A binder at this site has to cover nonpolar and aromatic side chains on a stretch of β-sheet while accommodating the polar and charged groups on the loops and helices around it. The target is a Mycobacterium protein annotated as polyketide cyclase / dehydrase and lipid transport, and the binder is a helical miniprotein of 67 residues.

Target sequence: MSSLVGGLVSPAAIRASVTEYDGRDEAATAWTVYAVTGTALAYVDVAFDQRDYTLEVERDVPMYRGQYANATVRAAWVRPLHRITELTIGERGLTEHGRWVFAAKVWFADVAEPVALPDQTRIYNEHQLDRVDALLHAIRDAIGAAPG

Starting binder: MPLTPRELVERALSGPRPGDAPRIARLMRESYESDDPEAEFELARALAALVAARTGSEELLRVVRDS

Modelled complex:
Amino acid sequence: MSSLVGGLVSPAAIRASVTEYDGRDEAATAWTVYAVTGTALAYVDVAFDQRDYTLEVERDVPMYRGQYANATVRAAWVRPLHRITELTIGERGLTEHGRWVFAAKVWFADVAEPVALPDQTRIYNEHQLDRVDALLHAIRDAIGAAPG
Amino acid sequence: MPLTPRELVERALSGPRPGDAPRIARLMRESYESDDPEAEFELARALAALVAARTGSEELLRVVRDS
Repeated sequence: MSSLVGGLVSPAAIRASVTEYDGRDEAATAWTVYAVTGTALAYVDVAFDQRDYTLEVERDVPMYRGQYANATVRAAWVRPLHRITELTIGERGLTEHGRWVFAAKVWFADVAEPVALPDQTRIYNEHQLDRVDALLHAIRDAIGAAPG
Repeated sequence: MPLTPRELVERALSGPRPGDAPRIARLMRESYESDDPEAEFELARALAALVAARTGSEELLRVVRDS
């Protein structure tokens, strides 16, 4: 908290985002991004052909030793928030600290498959749980604002 | 002249570049260790810029540029 100035957020500015990392596949390091702006939900899924892309892995097996990471875009889309018809809760749980966690899905008009949001029941990092909460709140606010 | 987030990610994907891989690794660590949302947004922008460059998606590019 540094300043009282600058309360405006443009419609295109990211209001909430969640980035997930999956290093379980021996052949790929997968990243997903969920980002909500004032107007849209963006989703990206990209896999690198490195097993682990972290600071520790970079020191042990650096990309700069003549090895290259290839990226495969597995999915990418941007969808308007005003096309969201529903947010549903499938699974819920409690953390060891009594915090409710959810597995939620977002439904878009004229799209048969829902979008699964990051599953909080599999997340233990409190900052990551907070980021998913912010994502959920931003989506819910967009749905709630519709009758204007 | 500083590189945009898009240029940083494109360099990381196109071959060995001294600045891009350490920057992405730093952003990953900072996102996990901080309650500052700016670290998470910067990582999200970097990854989105990468995909925008690879797919030519102008919609994703607007997400990156207007953030």

All structures and binding outcomes here are predictions, with no measured affinities behind them. Each round mutates the binder and compares it with the baseline, the best design so far.

Round 1 introduces T55P, and predicted binding is greatly reduced. Thr55, in binder helix 3, rests against target Val73, whereas the variant cannot be placed reliably. Proline lacks a backbone amide hydrogen and probably disrupts the helix.

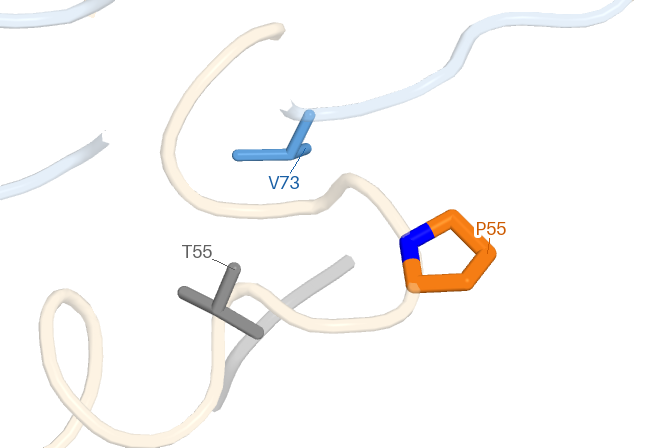
T55P near target Val73, with the variant laid onto the earlier pose (old side chain gray, new orange, target blue). In every panel, a dashed line is a polar contact in that particular model; the text counts only contacts that most of the models share.

In round 2, V63I improves predicted binding. Val63, in helix 4, touches target Ile14 and Thr37; isoleucine keeps both and reaches Val78, suggesting that its extra carbon fills nonpolar space. The pose shifts, and binder Asp66 gains a hydrogen bond to target Ser10. V63I enters the baseline.

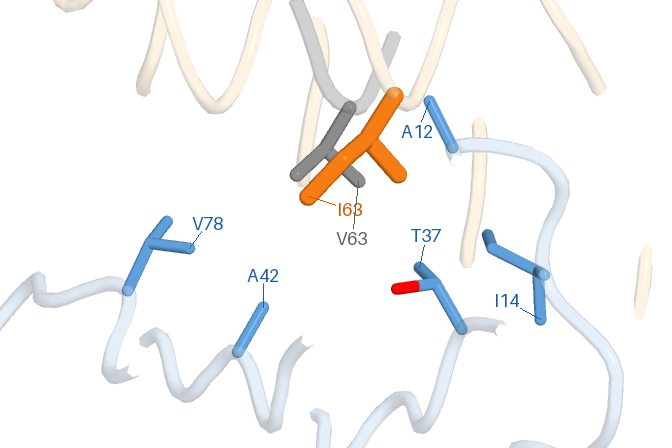
V63I among target Ile14, Thr37 and Val78.

R17I + S67N, in round 3, is expected to hurt badly. Loop position 17 makes no lasting contact as either residue. Asn67 retains serine's hydrogen bond to the target Ile14 backbone and adds one to Ala12, but the binder moves and its Tyr32 leaves target Tyr21. Neither mutation can be blamed individually.

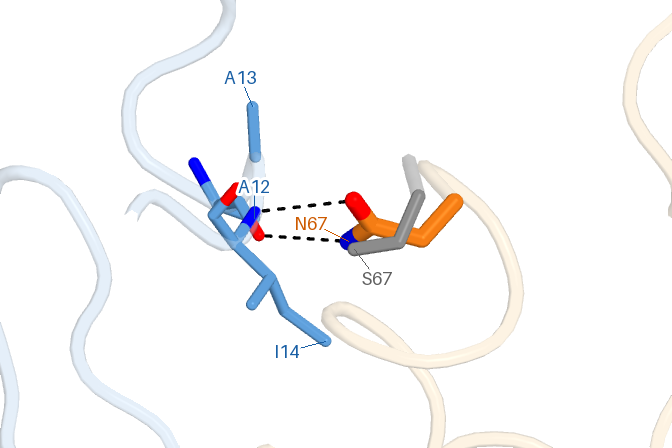
S67N beside target Ala12, Ala13 and Ile14.

Round 4 tests F41A + L47V, which reduces predicted binding. Both shorten helix 3 side chains. Ala41 gives up phenylalanine's contact with target Ile14 and only grazes Ser17, while Val47 holds target Trp31 and Val33 but loses Phe48. Less buried nonpolar surface is a plausible cause.

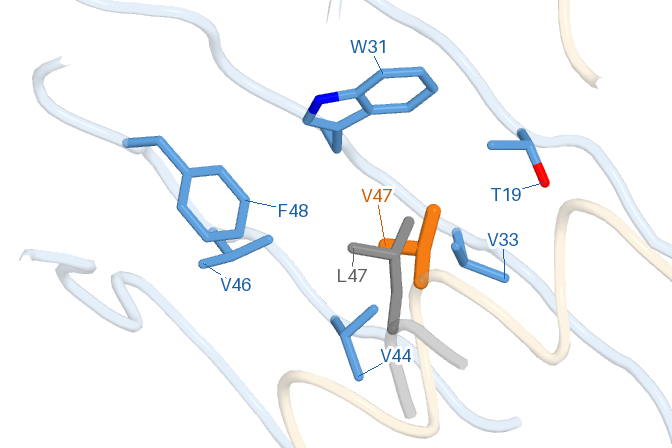
L47V with target Trp31, Val33 and Phe48.

With E40T + L60W in round 5, predicted binding falls sharply. Binder Glu40 hydrogen-bonds to target Ser17 and Thr19, and binder Leu60 lies against target Val44 and Val78. The variant has no dependable pose; threonine may be too short, tryptophan too bulky, or both.

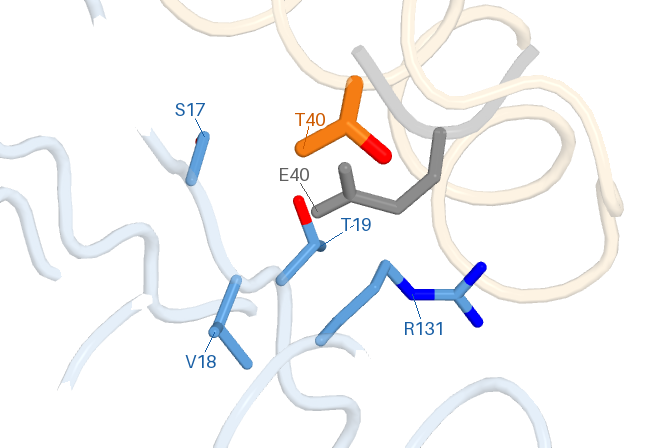
E40T near target Ser17, Thr19 and Arg131.

Round 6 brings L50R and a large drop in predicted binding. Leu50, in helix 3, sits against target Phe48, which arginine scarcely reaches. The pose shifts and binder Leu47 also loses that ring, suggesting that a charged side chain suits this nonpolar patch poorly.

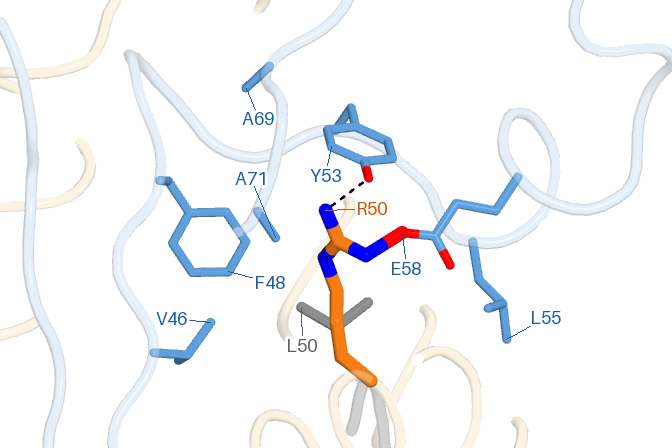
L50R near target Val46, Phe48 and Tyr53.

E38F, in round 7, is expected to hurt. Neither side chain at this helix 3 position engages the target steadily. Elsewhere, binder Arg29 gains target Trp31 and binder Leu47 loses target Phe48, but the contacts offer no direct explanation.

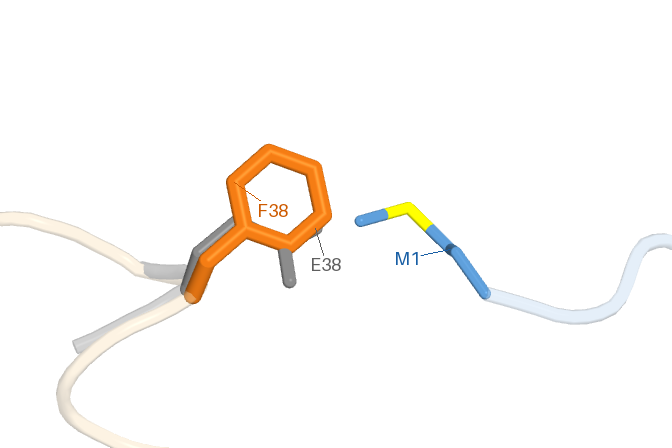
E38F with target Met1.

Round 8 combines I24T + L47Q, and predicted binding is much reduced. Binder Ile24 has no stable target contact, whereas Leu47 lies among target Trp31, Val33 and Phe48. No trustworthy pose emerges. A polar amide probably fits that cluster badly, although Thr24 could also weaken the binder's fold.

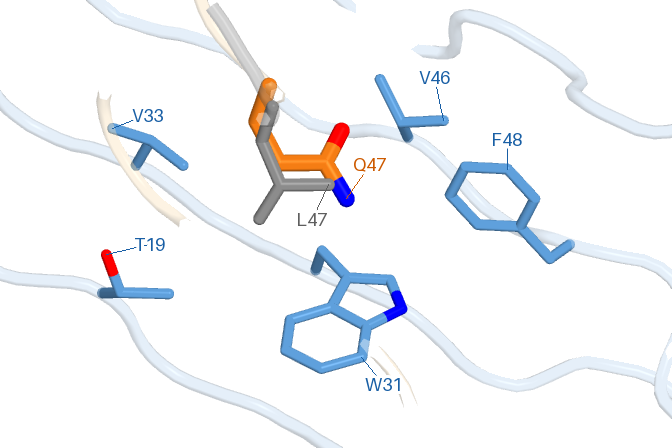
L47Q among target Trp31, Val33 and Phe48.

In round 9, A39G + D66E is expected to help. Position 39 stays out of contact, and Glu66, in helix 4, keeps aspartate's hydrogen bond to target Ser10 and its contact with Ala12. In the shifted pose, binder Arg11 and Arg17 form salt bridges with target Asp60, while binder Glu40 loses its hydrogen bonds to target Thr19. The source of the gain is unresolved, and both mutations are carried forward.

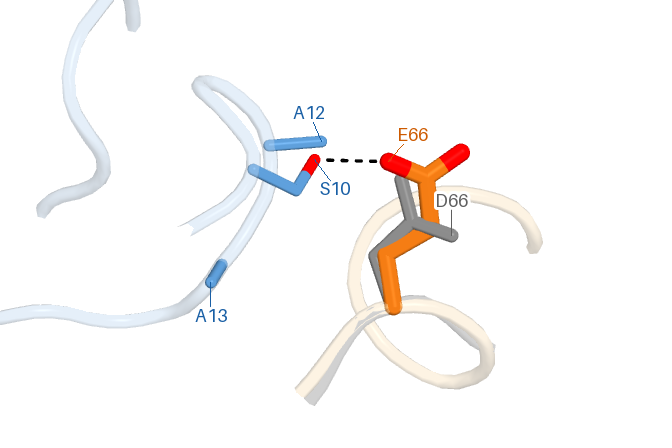
D66E beside target Ser10 and Ala12.

Predicted binding drops steeply with R29Y + P37Q in round 10. Tyr29, in helix 2, preserves arginine's contacts with target Tyr21 and Trp31 but forfeits a hydrogen bond to the Arg51 backbone and a salt bridge with Asp52. Those losses may outweigh relief from the nearby positive charge of Arg51. Binder position 37 merely brushes target Arg131 either way, and the bridges to target Asp60 disappear.

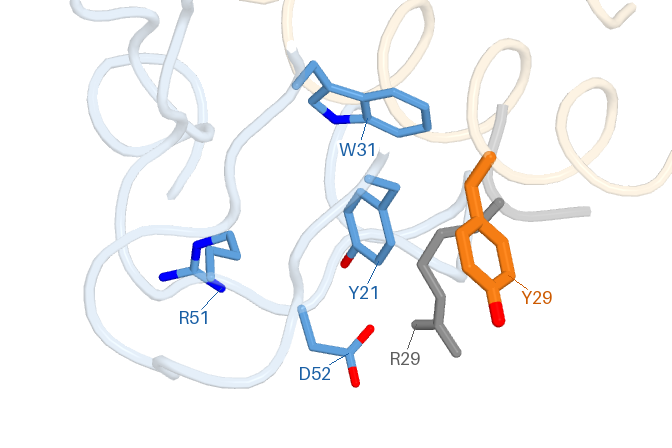
R29Y with target Tyr21, Trp31, Arg51 and Asp52.

Round 11 applies M28E + I63V, greatly reducing predicted binding. Met28, in helix 2, lies against target Trp31, and glutamate all but loses that contact. Val63 undoes the round 2 mutation and, in a shifted pose, touches target Val78 without Ile14 or Thr37. Both changes plausibly cost nonpolar packing.

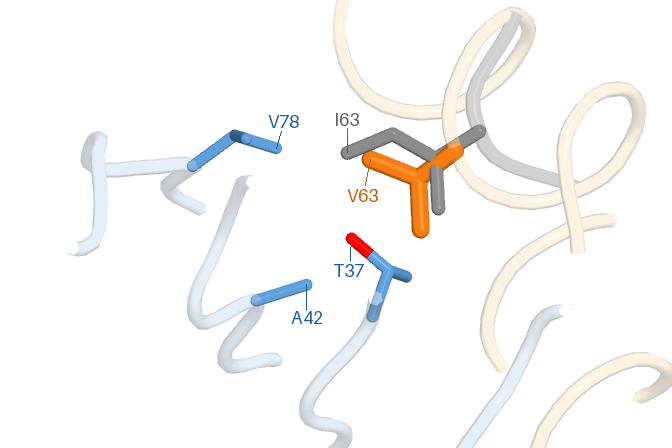
I63V near target Thr37 and Val78, with the old binder laid onto the new pose.

M28K alone, in round 12, is also expected to hurt severely. Lysine still touches target Trp31 and adds hydrogen bonds to Thr19, but the binder is displaced. As with glutamate, the result suggests that a charge is a poor substitute for methionine beside the indole ring.

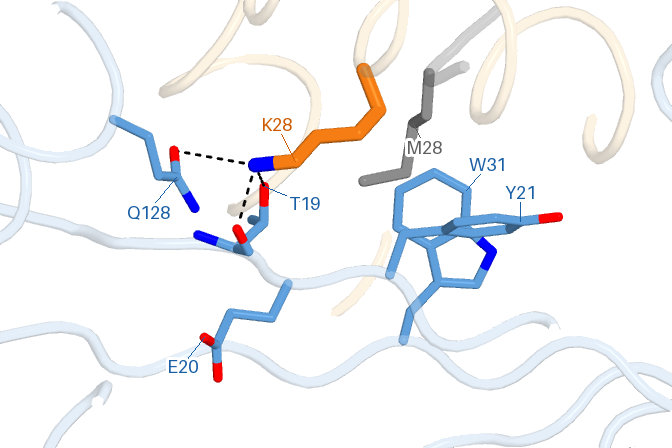
M28K beside target Thr19 and Trp31.

Round 13 makes R23H, and predicted binding is far weaker. Arg23, in helix 2, forms a salt bridge with target Glu58 and hydrogen-bonds to its backbone. Histidine, shorter and mostly neutral, holds no steady contact, which probably accounts for the decline.

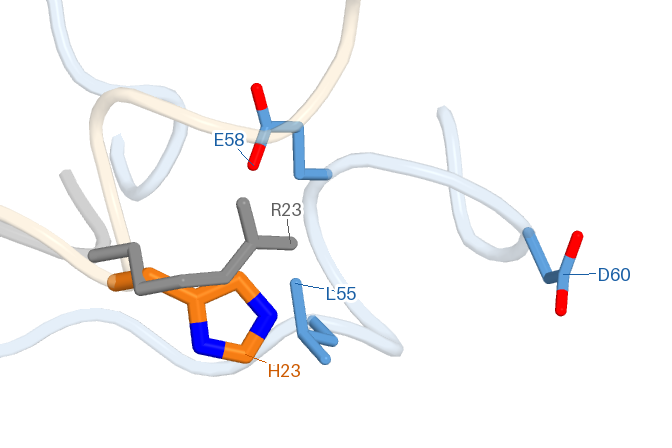
R23H near target Leu55, Glu58 and Asp60.

R11Y sharply reduces predicted binding in round 14. Arg11, in helix 1, pairs with target Asp60, and the tyrosine variant yields no reliable pose. Tyrosine cannot supply that charge, though it might also disturb the binder itself.

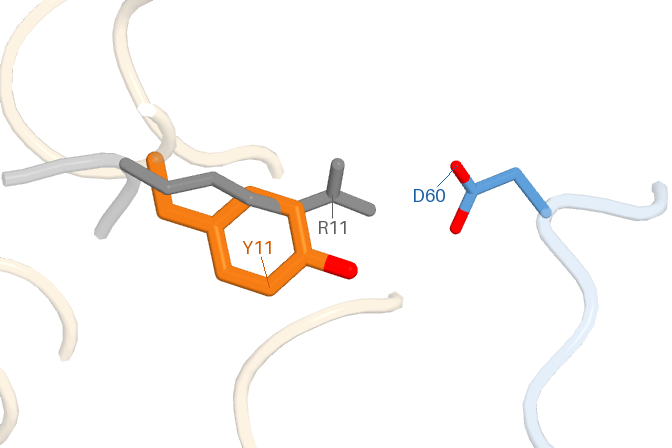
R11Y near target Asp60, with the variant laid onto the earlier pose.

Round 15 pairs A25L + M28V, at a heavy cost to predicted binding. Leu25, in helix 2, meets target Phe48 and Tyr53 just as alanine does, and Val28 still touches target Trp31. The contacts explain little; leucine may crowd the rings, or the shorter valine may cover Trp31 less well.

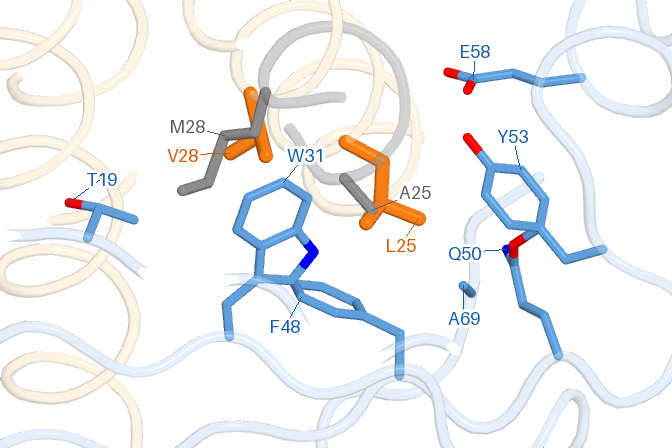
A25L + M28V with target Trp31, Phe48 and Tyr53.

After R26H in round 16, predicted binding is essentially unchanged, and the baseline stands. This helix 2 position trades a salt bridge with target Glu58 for contact with Tyr53, while binder Asp35 gains a hydrogen bond to target His127. The Asp60 bridges vanish here too, so their loss need not be costly.

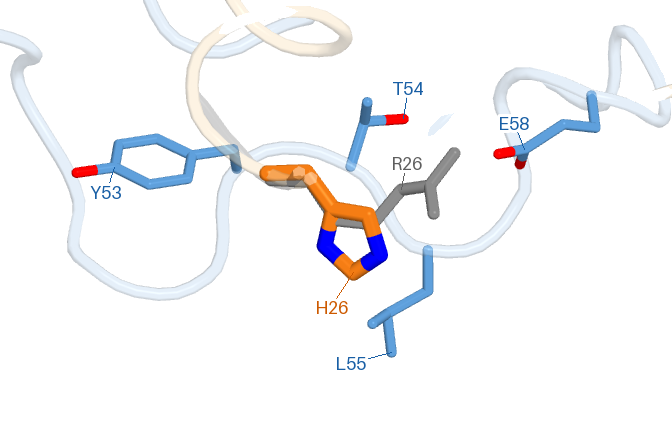
R26H near target Tyr53 and Glu58.

In round 17, A25L + L60F is expected to hurt considerably. Leu25 again keeps the same partners. Phe60, in helix 4, extends leucine's contacts with target Val44 and Val78 to Ala42, Ala76 and Trp77. Touching more residues need not mean fitting better, and either enlargement could be responsible.

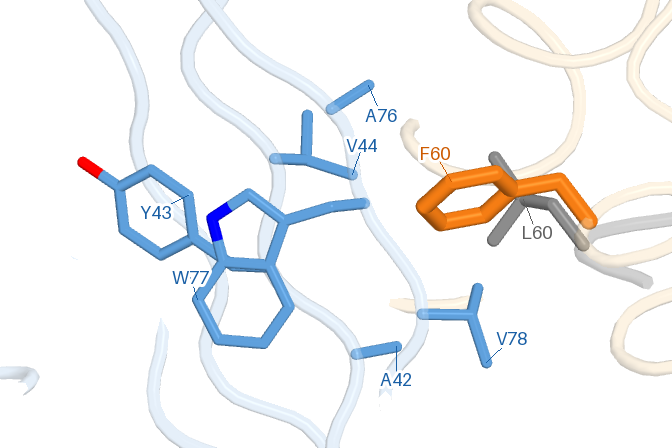
L60F among target Ala42, Val44, Ala76, Trp77 and Val78.

Round 18 introduces S14E + P22Q, and predicted binding is improved. Binder position 14 remains out of contact. Pro22, in helix 2, touches target Tyr53, Val57 and Glu58; glutamine instead lies against Tyr53, Leu55 and Ala69 and hydrogen-bonds to the backbones of Tyr53, Thr54 and Ala69. Binder Ala21 also gains target Phe48, while the Asp60 bridges are lost. The new hydrogen bonds are the likeliest benefit, although P22Q is not tested alone. Both mutations are kept.

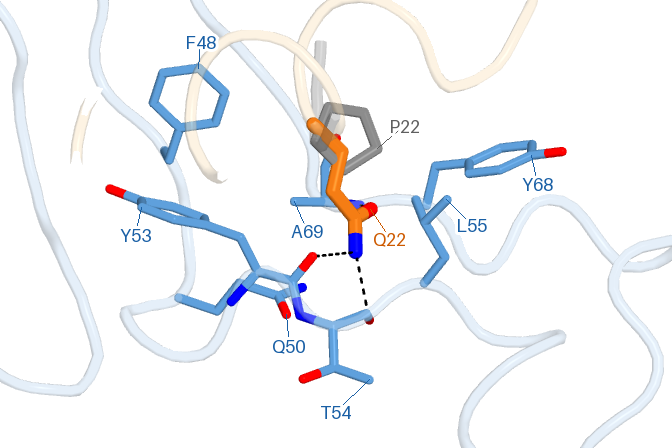
P22Q with target Tyr53, Thr54, Leu55 and Ala69.

The best design therefore carries S14E + P22Q + A39G + V63I + D66E. Its modelled interface is confident, and its predicted binding is greatly improved over the start.

Final binder: MPLTPRELVERALEGPRPGDAQRIARLMRESYESDDPEGEFELARALAALVAARTGSEELLRIVRES

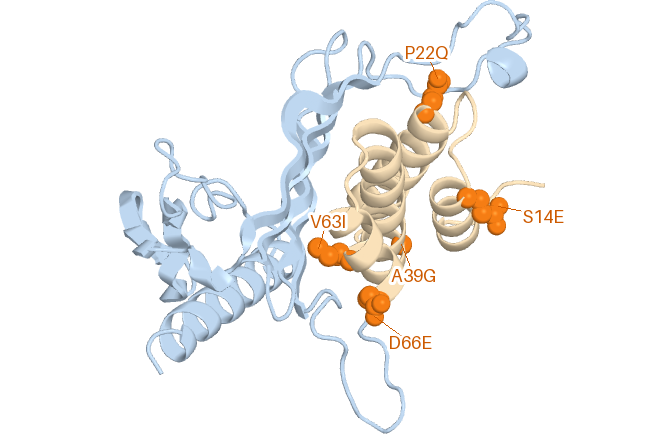
The final complex, with the target pale blue, the binder pale orange and side chains that differ from the start as orange spheres.

For this target, the predictions favor well-fitted nonpolar side chains across the sheet. On the binder, these are isoleucine at 63 for target Ile14, Thr37 and Val78, methionine at 28 for target Trp31, and leucine at 50 near target Phe48. Evidence from paired mutations also supports retaining binder Ala25, Phe41, Leu47 and Leu60.

Around the edge, they favor polar groups with enough reach: binder Gln22 for the backbone of target Tyr53, Thr54 and Ala69, Arg29 for the target Arg51 backbone, and Glu66 for target Ser10, though none is tested in isolation. Arginine is preferred at binder positions 11 and 23, even though their salt bridges are absent from the final model, while position 26 tolerates histidine.

The predictions argue against charge at binder positions 28 and 50, proline at 55 and phenylalanine at 38. More tentatively, they disfavor added bulk at 25 and 60, and a shorter or polar side chain at 47.